# Side-chain edits in a minibinder against an Omnitrophica nucleotidyltransferase domain-containing protein

The starting design was a 92-residue minibinder set against a nucleotidyltransferase domain-containing protein from an Omnitrophica bacterium, possibly a single domain of it. Nothing here was measured: all structures and outcomes are predictions.

Target sequence: MLKTEAPIGQIVNEVADFLSKYIKVNKLILFGSYGSGNPSKESDFDIAVISEDLEKMTILERMKLFSKAAILVDSRVELKGFGRSEFLKPEKASLLKMIKEEGKVVYSD

Starting binder sequence: GLEKLVKEAEELFKKLKKAGKDDPNLKENRKKFFEAMAEIFKEVKHDEFEKLFEEQSKDPDSEENYHIAKQMYIYLSDPNGKLDYKKLLKLQ

In silico complex, binder last:
């Protein structure tokens, strides 16, 4: 049996471990096809990163951090960052509100 | 204009999401995607992302270029995977 892909649980743990070197990770939430349970073999790992430290970072700093996570862990990782305050009060009809209501929390501090 | 650049980036992103790691066009399409995103940031005149493009173009074949462009796309996209004009215009 050939091993061609890491399990999603291992990927989540590796994302959390990497990000935690730089920011406090409050939650990681799976959404998209893996969050709903309908992945294909080509599906990305859509992960929402909830962190109070993201509020203090520029967009460029966030994108450099998240790109490094994808390079080091798995190229299918797609991270969306949200601050802790906006997670507590998400805008109506927003992606974040859908993630909060329908996503699968896979890491919490 | 911006509309054509957005459509090009969206088509390339979709193509890259479907591509396997053995796709013979992967490297070329990743480069084209980076270039399309860079042109979008020039069109909207966003200094921070224009500077990023300039720095990253010094190493045109780096995997980092693709992943930074991908993360920027993800930041700027709506839930349907399309670039959000409202977000693009607020980059200033």

The binder's fourth helix lay across a target helix and strand. Binder His67, Gln71 and Tyr75 lined the helix between target Ile59 and Ile71, while binder Lys70 and Ile74 met the strand around target Glu78 and Lys80. At the margins, binder Lys17 formed salt bridges with target Asp44 and Glu78, the binder's third helix rested on target Ile59 and Leu60, and binder Pro79 touched target Leu95.

A script chose the edits, applying each set to the best design so far, called the current lead.

## 1. H67Q and Q71H

Computed binding was much tighter with H67Q and Q71H. Binder Gln67 kept target Ser67 and Ile71 but released Ala70 and Ser75. Binder His71 traded target Met63 and Ser67 for Glu78 and Leu79, retaining Phe66 and hydrogen-bonding to the Leu79 backbone. Binder Lys70 exchanged its salt bridge to target Glu78 for a hydrogen bond to the Val77 backbone. Closer engagement of the strand may explain the gain. Both edits were carried forward.

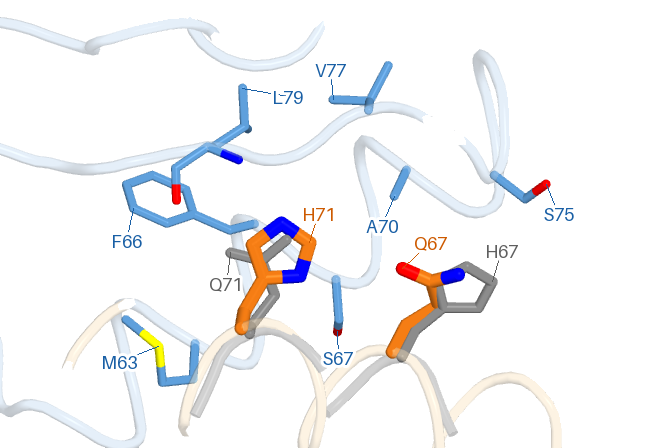
Q71H and H67Q near target Phe66, Ser67 and Leu79, with old side chains gray, new ones orange and target residues blue. These views use one predicted model apiece and draw its polar contacts as dashes; the discussion ignores those that don't recur across predictions.

## 2. E63R and S77E

E63R and S77E, placed in the current lead, shifted predicted binding sharply for the worse. Binder Arg63 settled against target Ile71, which Glu63 had only grazed, and binder Glu77 kept the backbone hydrogen bond to target Lys80. The likelier costs lay elsewhere: binder Lys17 lost its salt bridges, Phe49 left target Ile59, and binder Arg30 approached the similarly charged target Lys64.

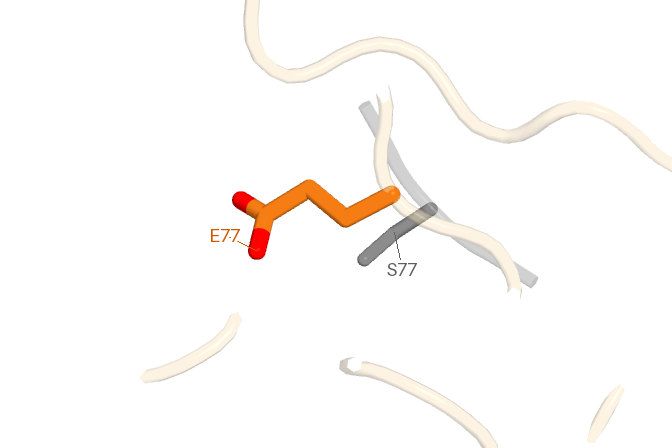
The S77E edit, with no target residue near enough to be drawn.

## 3. Q67L and I68V

Were the binder to take on Q67L and I68V, a large loss of binding would be expected. Binder Leu67 added target Ala70 to the contacts of Gln67, and binder Val68 touched target Lys64 as Ile68 had. Binder Lys70 returned from the target's Val77 backbone to the Glu78 salt bridge. Extra nonpolar contact did not bring a better design, though the contacts left the size of the loss unexplained.

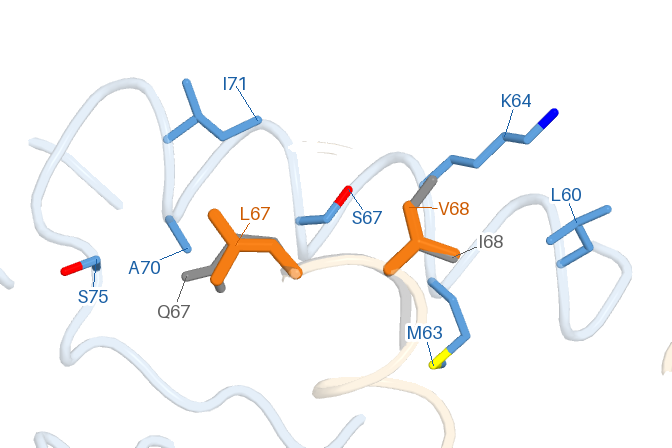
Q67L and I68V beside target Lys64, Ser67, Ala70 and Ile71.

## 4. L52K and K70Y

The predicted affinity of the L52K and K70Y variant sank below the current lead's. Binder Lys52, in the third helix, lay more firmly on target Leu60 than Leu52 had, but brought positive charge near target Lys64. Binder Tyr70 hydrogen-bonded to target Glu78, giving up the bonds from Lys70 to the Ser75 and Val77 backbone. Either the repulsion or the loss of an amine suited to backbone carbonyls could have been responsible.

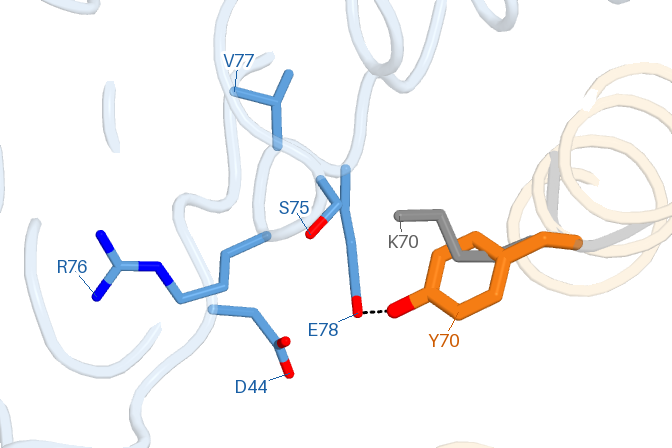
K70Y with target Ser75, Val77 and Glu78.

## 5. Q67Y and H71Q

The modeled complex suggested that Q67Y and H71Q greatly loosened binding. Binder Tyr67 left target Ser67 and spread over Ala70, Ile71 and Ser75, while binder Lys70 lost its backbone bonds, perhaps displaced by the ring. Binder Gln71 leaned back toward target Met63 and Ser67. It still hydrogen-bonded to the target's Leu79 backbone, so that bond alone did not secure a favorable outcome.

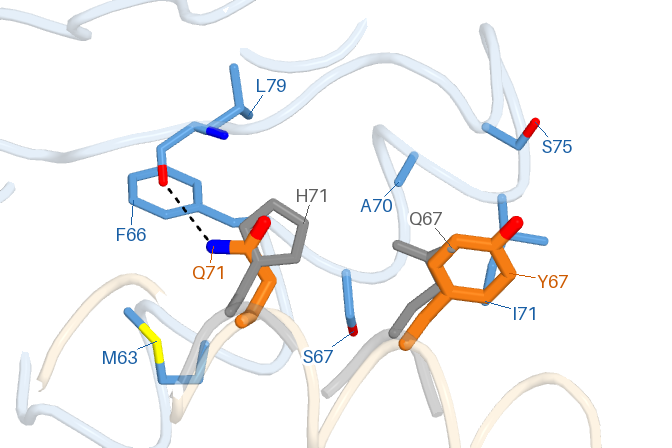
H71Q and Q67Y among target Met63, Phe66, Ala70, Ile71 and Leu79.

## 6. Q67N and S77W

Computed binding was essentially unaltered by Q67N and S77W, and neither was kept. Binder Asn67, a shorter amide, touched target Ser67 and Ile71 just as Gln67 had. Binder Trp77 preserved the bond to target Lys80, a backbone interaction that needs no particular side chain. Binder Lys70 lost its bond to target Val77 here too, suggesting that this bond was dispensable.

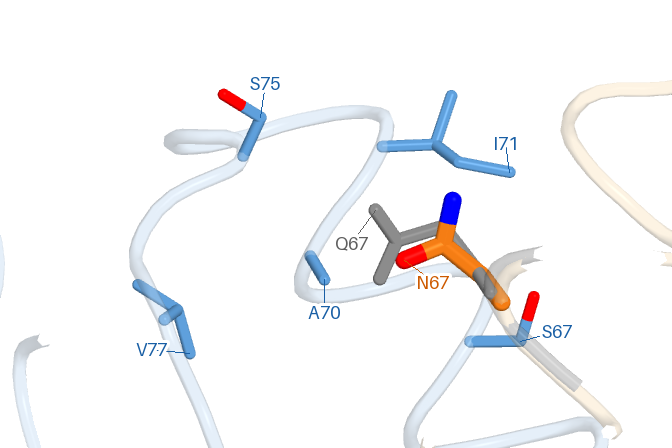
Q67N near target Ser67, Ala70 and Ile71.

## 7. H71A and Y75H

H71A and Y75H left predicted binding about where it was, and the current lead stood. Binder Ala71 touched only target Met63, giving up the contacts of His71 with Phe66 and the strand. Binder His75 retained target Met63 but not Ile59. The thinner contacts did not explain the level result, and one edit may have offset the other.

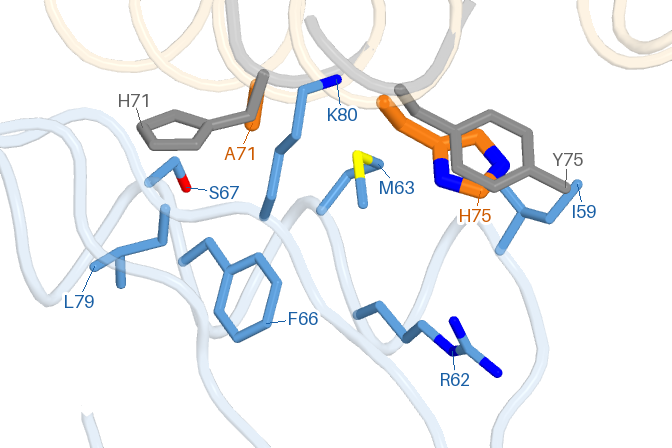
H71A and Y75H with target Ile59, Met63, Phe66 and Leu79.

## 8. K70Y and I74D

With K70Y and I74D, the binder would be expected to lose much of its binding strength. Binder Tyr70 again replaced the backbone bonds of Lys70 with a hydrogen bond to target Glu78. Binder Ile74 had covered target Glu78 and Lys80 and bonded to the latter through the backbone. Asp74 lost these interactions, forming a salt bridge with Lys80 but placing negative charge beside Glu78. The drop exceeded that of design 4, which shared K70Y, suggesting that aspartate suited this site poorly.

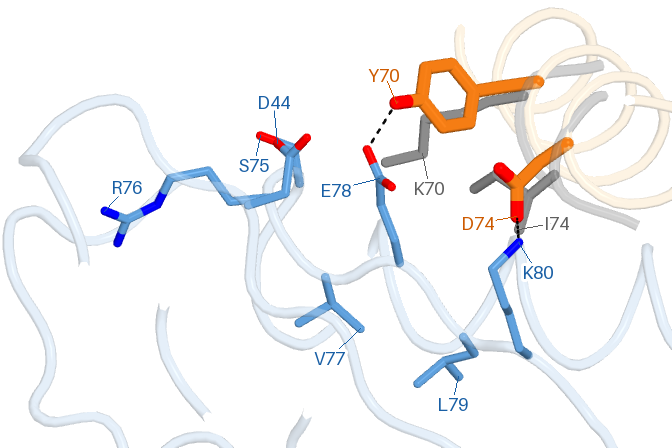
K70Y and I74D along target Val77, Glu78, Leu79 and Lys80.

## 9. Y75H and P79F

The predicted affinity of the Y75H and P79F variant rose above the current lead's. Binder His75 held target Ile59 and Met63, as tyrosine had. On the binder's short strand, Pro79 had reached only target Leu95, whereas Phe79 also covered Ser94 and Met98. An aromatic ring suits such a largely nonpolar patch, but its contribution was not isolated. Both edits were carried forward.

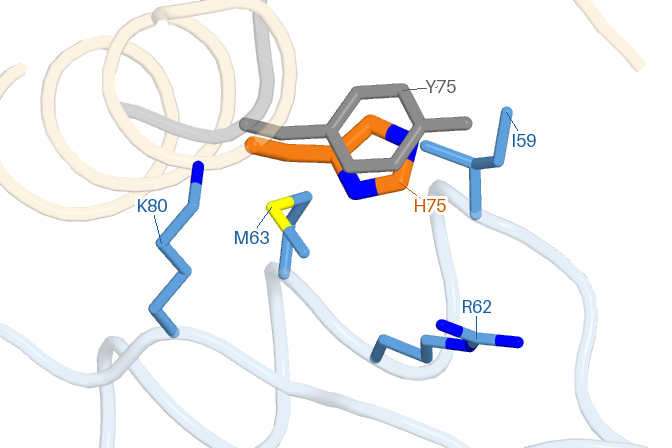
Y75H beside target Ile59, Arg62 and Met63.

## 10. K17D and H71F

Modeling indicated that K17D and H71F loosened binding considerably. In the binder's first helix, Asp17 turned the salt bridges with target Asp44 and Glu78 into close approaches between negative charges. Binder Phe71 spread beyond target Phe66 and Leu79 to Met63, Ser67, Ala70 and Glu78, but its ring could not hydrogen-bond to the Leu79 backbone. The charge reversal was a plausible cause, although the edits were not separated.

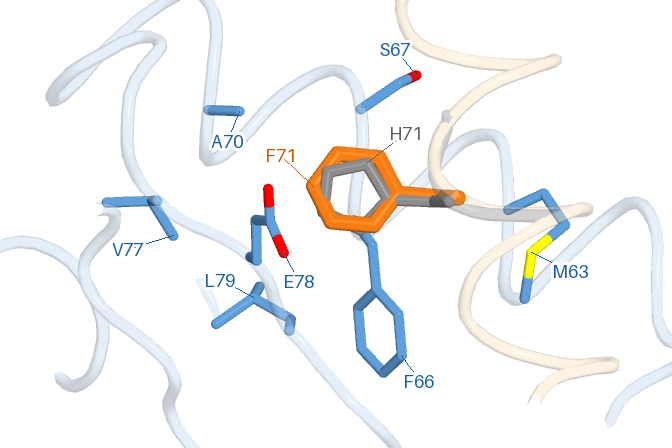
H71F surrounded by target Met63, Phe66, Ala70, Glu78 and Leu79.

## 11. F49M and I74M

Computed binding was much weaker with F49M and I74M. Binder Met49 made no lasting contact where Phe49 had rested on target Ile59. Binder Met74 kept the backbone bond to target Lys80 but no longer lay against Glu78 and Lys80, and binder Ser77 lost its own bond to Lys80. Flexible methionine apparently reproduced the fit of neither the ring nor the branched side chain.

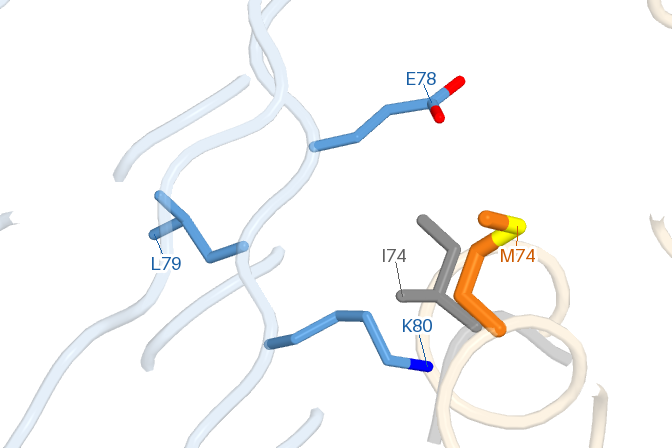
I74M next to target Glu78, Leu79 and Lys80.

## 12. H71Q and H75F

Introducing H71Q and H75F shifted predicted binding strongly in the unfavorable direction. Binder Gln71 again turned toward target Met63 and Ser67 while keeping its bond to Leu79. Binder Phe75 touched target Ile59 and Met63, as histidine had. Binder Lys70 released target Val77, and binder Phe79 released Ser94. These modest changes explained little, but the shared edit with design 5 cast suspicion on glutamine at position 71.

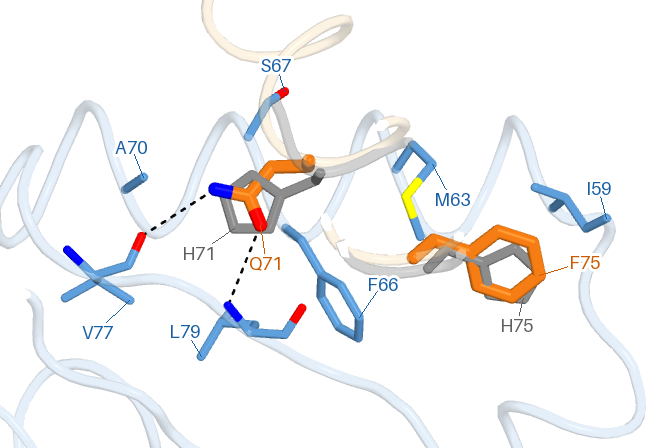
H71Q and H75F near target Ile59, Met63, Phe66 and Leu79.

## 13. F79K and L88V

Were the binder to carry F79K and L88V, little change in binding would be expected, so neither was adopted. Binder Lys79 kept target Leu95 but lost Ser94 and Met98. Binder position 88 had no persistent target contact with either side chain, while binder Leu91 newly reached target Ile59. Unless that contact compensated, the ring at position 79 mattered less than design 9 had implied.

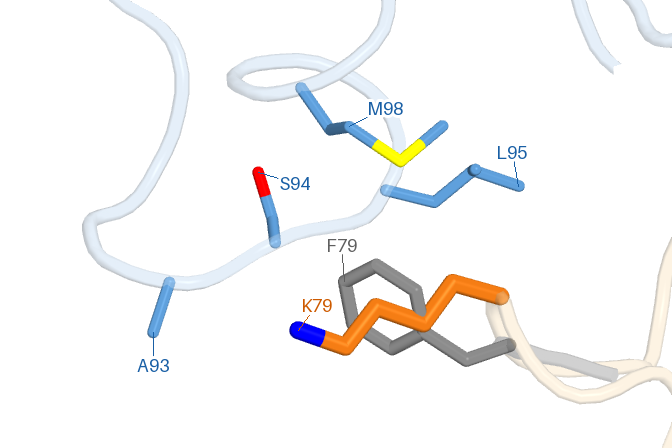
F79K near target Ser94, Leu95 and Met98.

## 14. E63N and Q67Y

The predicted affinity of the E63N and Q67Y variant fell far below the current lead's. Binder Asn63, like Glu63, only brushed target Ile71. Binder Tyr67 extended the contacts of Gln67 to target Ala70 and Ser75, and binder Lys70 again traded its backbone bonds for the Glu78 salt bridge. The repetition of design 5 suggested that a large ring here crowded the lysine off the target backbone.

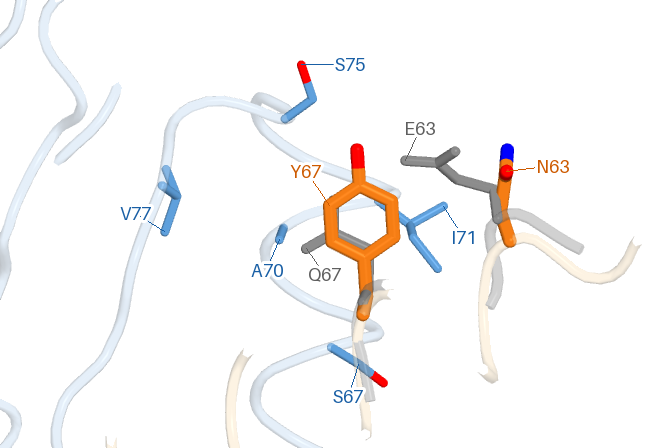
Q67Y and E63N with target Ser67, Ala70, Ile71 and Ser75.

## 15. I68Q and I74L

The modeled complex suggested that I68Q and I74L hardly changed binding, and the current lead was retained. Binder Gln68 lay on target Met63 and Ser67 instead of Lys64, and binder His75 moved from target Met63 to Arg62. Binder Leu74 preserved both the packing on target Glu78 and Lys80 and the backbone bond. A branched aliphatic side chain thus seemed to suit position 74 better than aspartate or methionine.

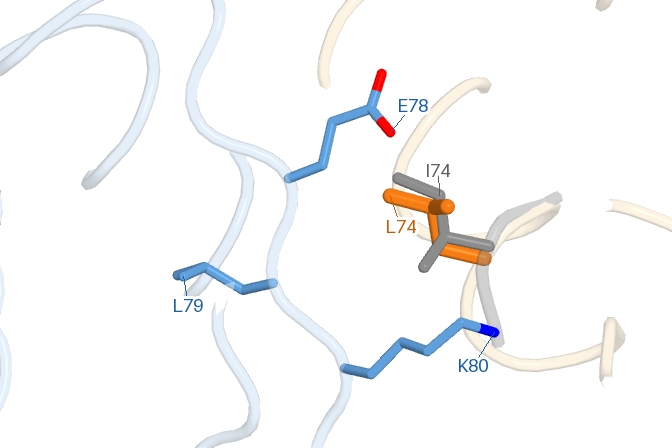
I74L against target Glu78, Leu79 and Lys80.

## 16. F49K and L52A

Computed binding was weaker with F49K and L52A. Binder Lys49 kept target Ile59 and added Leu60, while binder Ala52 lost the slight contact of Leu52 with Leu60. Binder Glu48 and Met72 also reached target Leu60. Despite these additions, a charged side chain and a methyl group probably covered this nonpolar patch less well than phenylalanine and leucine.

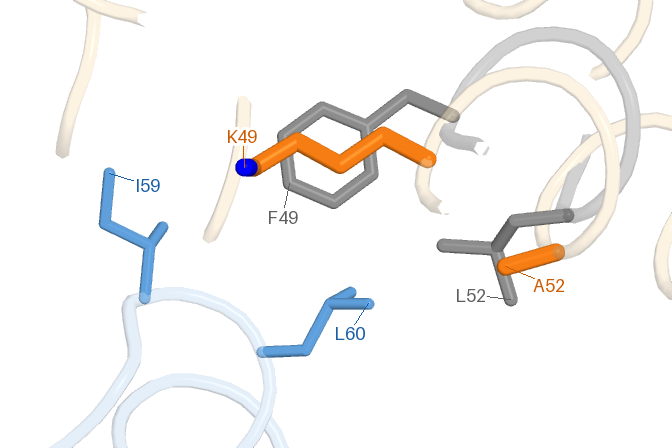
F49K and L52A facing target Ile59 and Leu60.

## 17. H71D and I74R

H71D and I74R, placed in the current lead, made predicted binding far worse. No reliable bound arrangement emerged, so new contacts could not be assigned. Binder His71 had rested on target Phe66 and Leu79, and binder Ile74 on target Glu78 and Lys80. Burying charges at these central positions was probably costly.

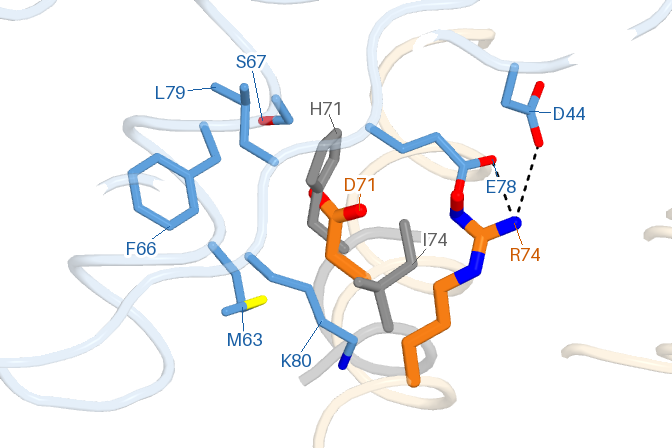
H71D and I74R with target Phe66, Glu78, Leu79 and Lys80.

## The best design

Design 9 was the best overall, differing from the start by H67Q, Q71H, Y75H and P79F. Its predicted binding was far stronger than the starting design's, and its interface was modeled with confidence.

Final binder sequence: GLEKLVKEAEELFKKLKKAGKDDPNLKENRKKFFEAMAEIFKEVKHDEFEKLFEEQSKDPDSEENYQIAKHMYIHLSDFNGKLDYKKLLKLQ

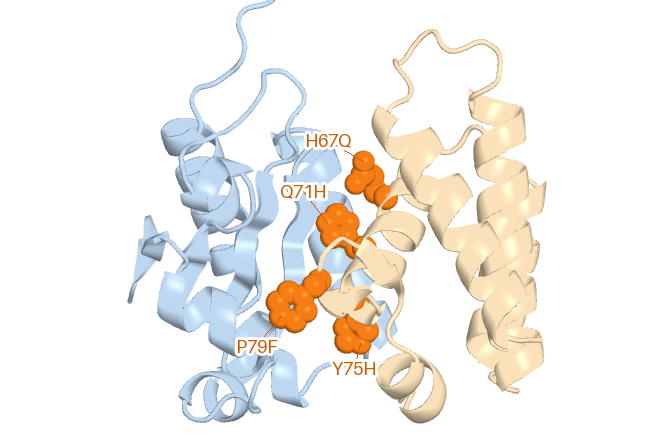
The whole final complex, with the target pale blue, the binder pale orange and side chains that differ from the start as orange spheres.

## What the predictions favor against this target

Because edits came in pairs, these preferences are inferences. The binder's fourth helix carried the interface. The predictions favored a modest amide, glutamine or asparagine, at position 67 against target Ser67 and Ile71, and lysine at 70 to reach the target backbone around Ser75. Position 71 favored histidine against target Phe66 and Leu79, although alanine was tolerated alongside Y75H. Position 74 suited isoleucine or leucine over target Glu78 and Lys80, with backbone bonds from binder positions 74 and 77 securing the strand.

Around this core, the predictions favored binder Lys17 opposite target Asp44 and Glu78, with binder Phe49 and His75 over the nonpolar patch of target Ile59 and Met63. Binder position 79, facing target Leu95, accepted phenylalanine or lysine.

The predictions argued for avoiding tyrosine or leucine at binder position 67, tyrosine at 70, glutamine at 71, methionine at 74, and charges at 71 or 74. They also disfavored acidic groups beside target Asp44 and Glu78 and basic groups beside target Lys64, and they did not reward extra contacts for their own sake.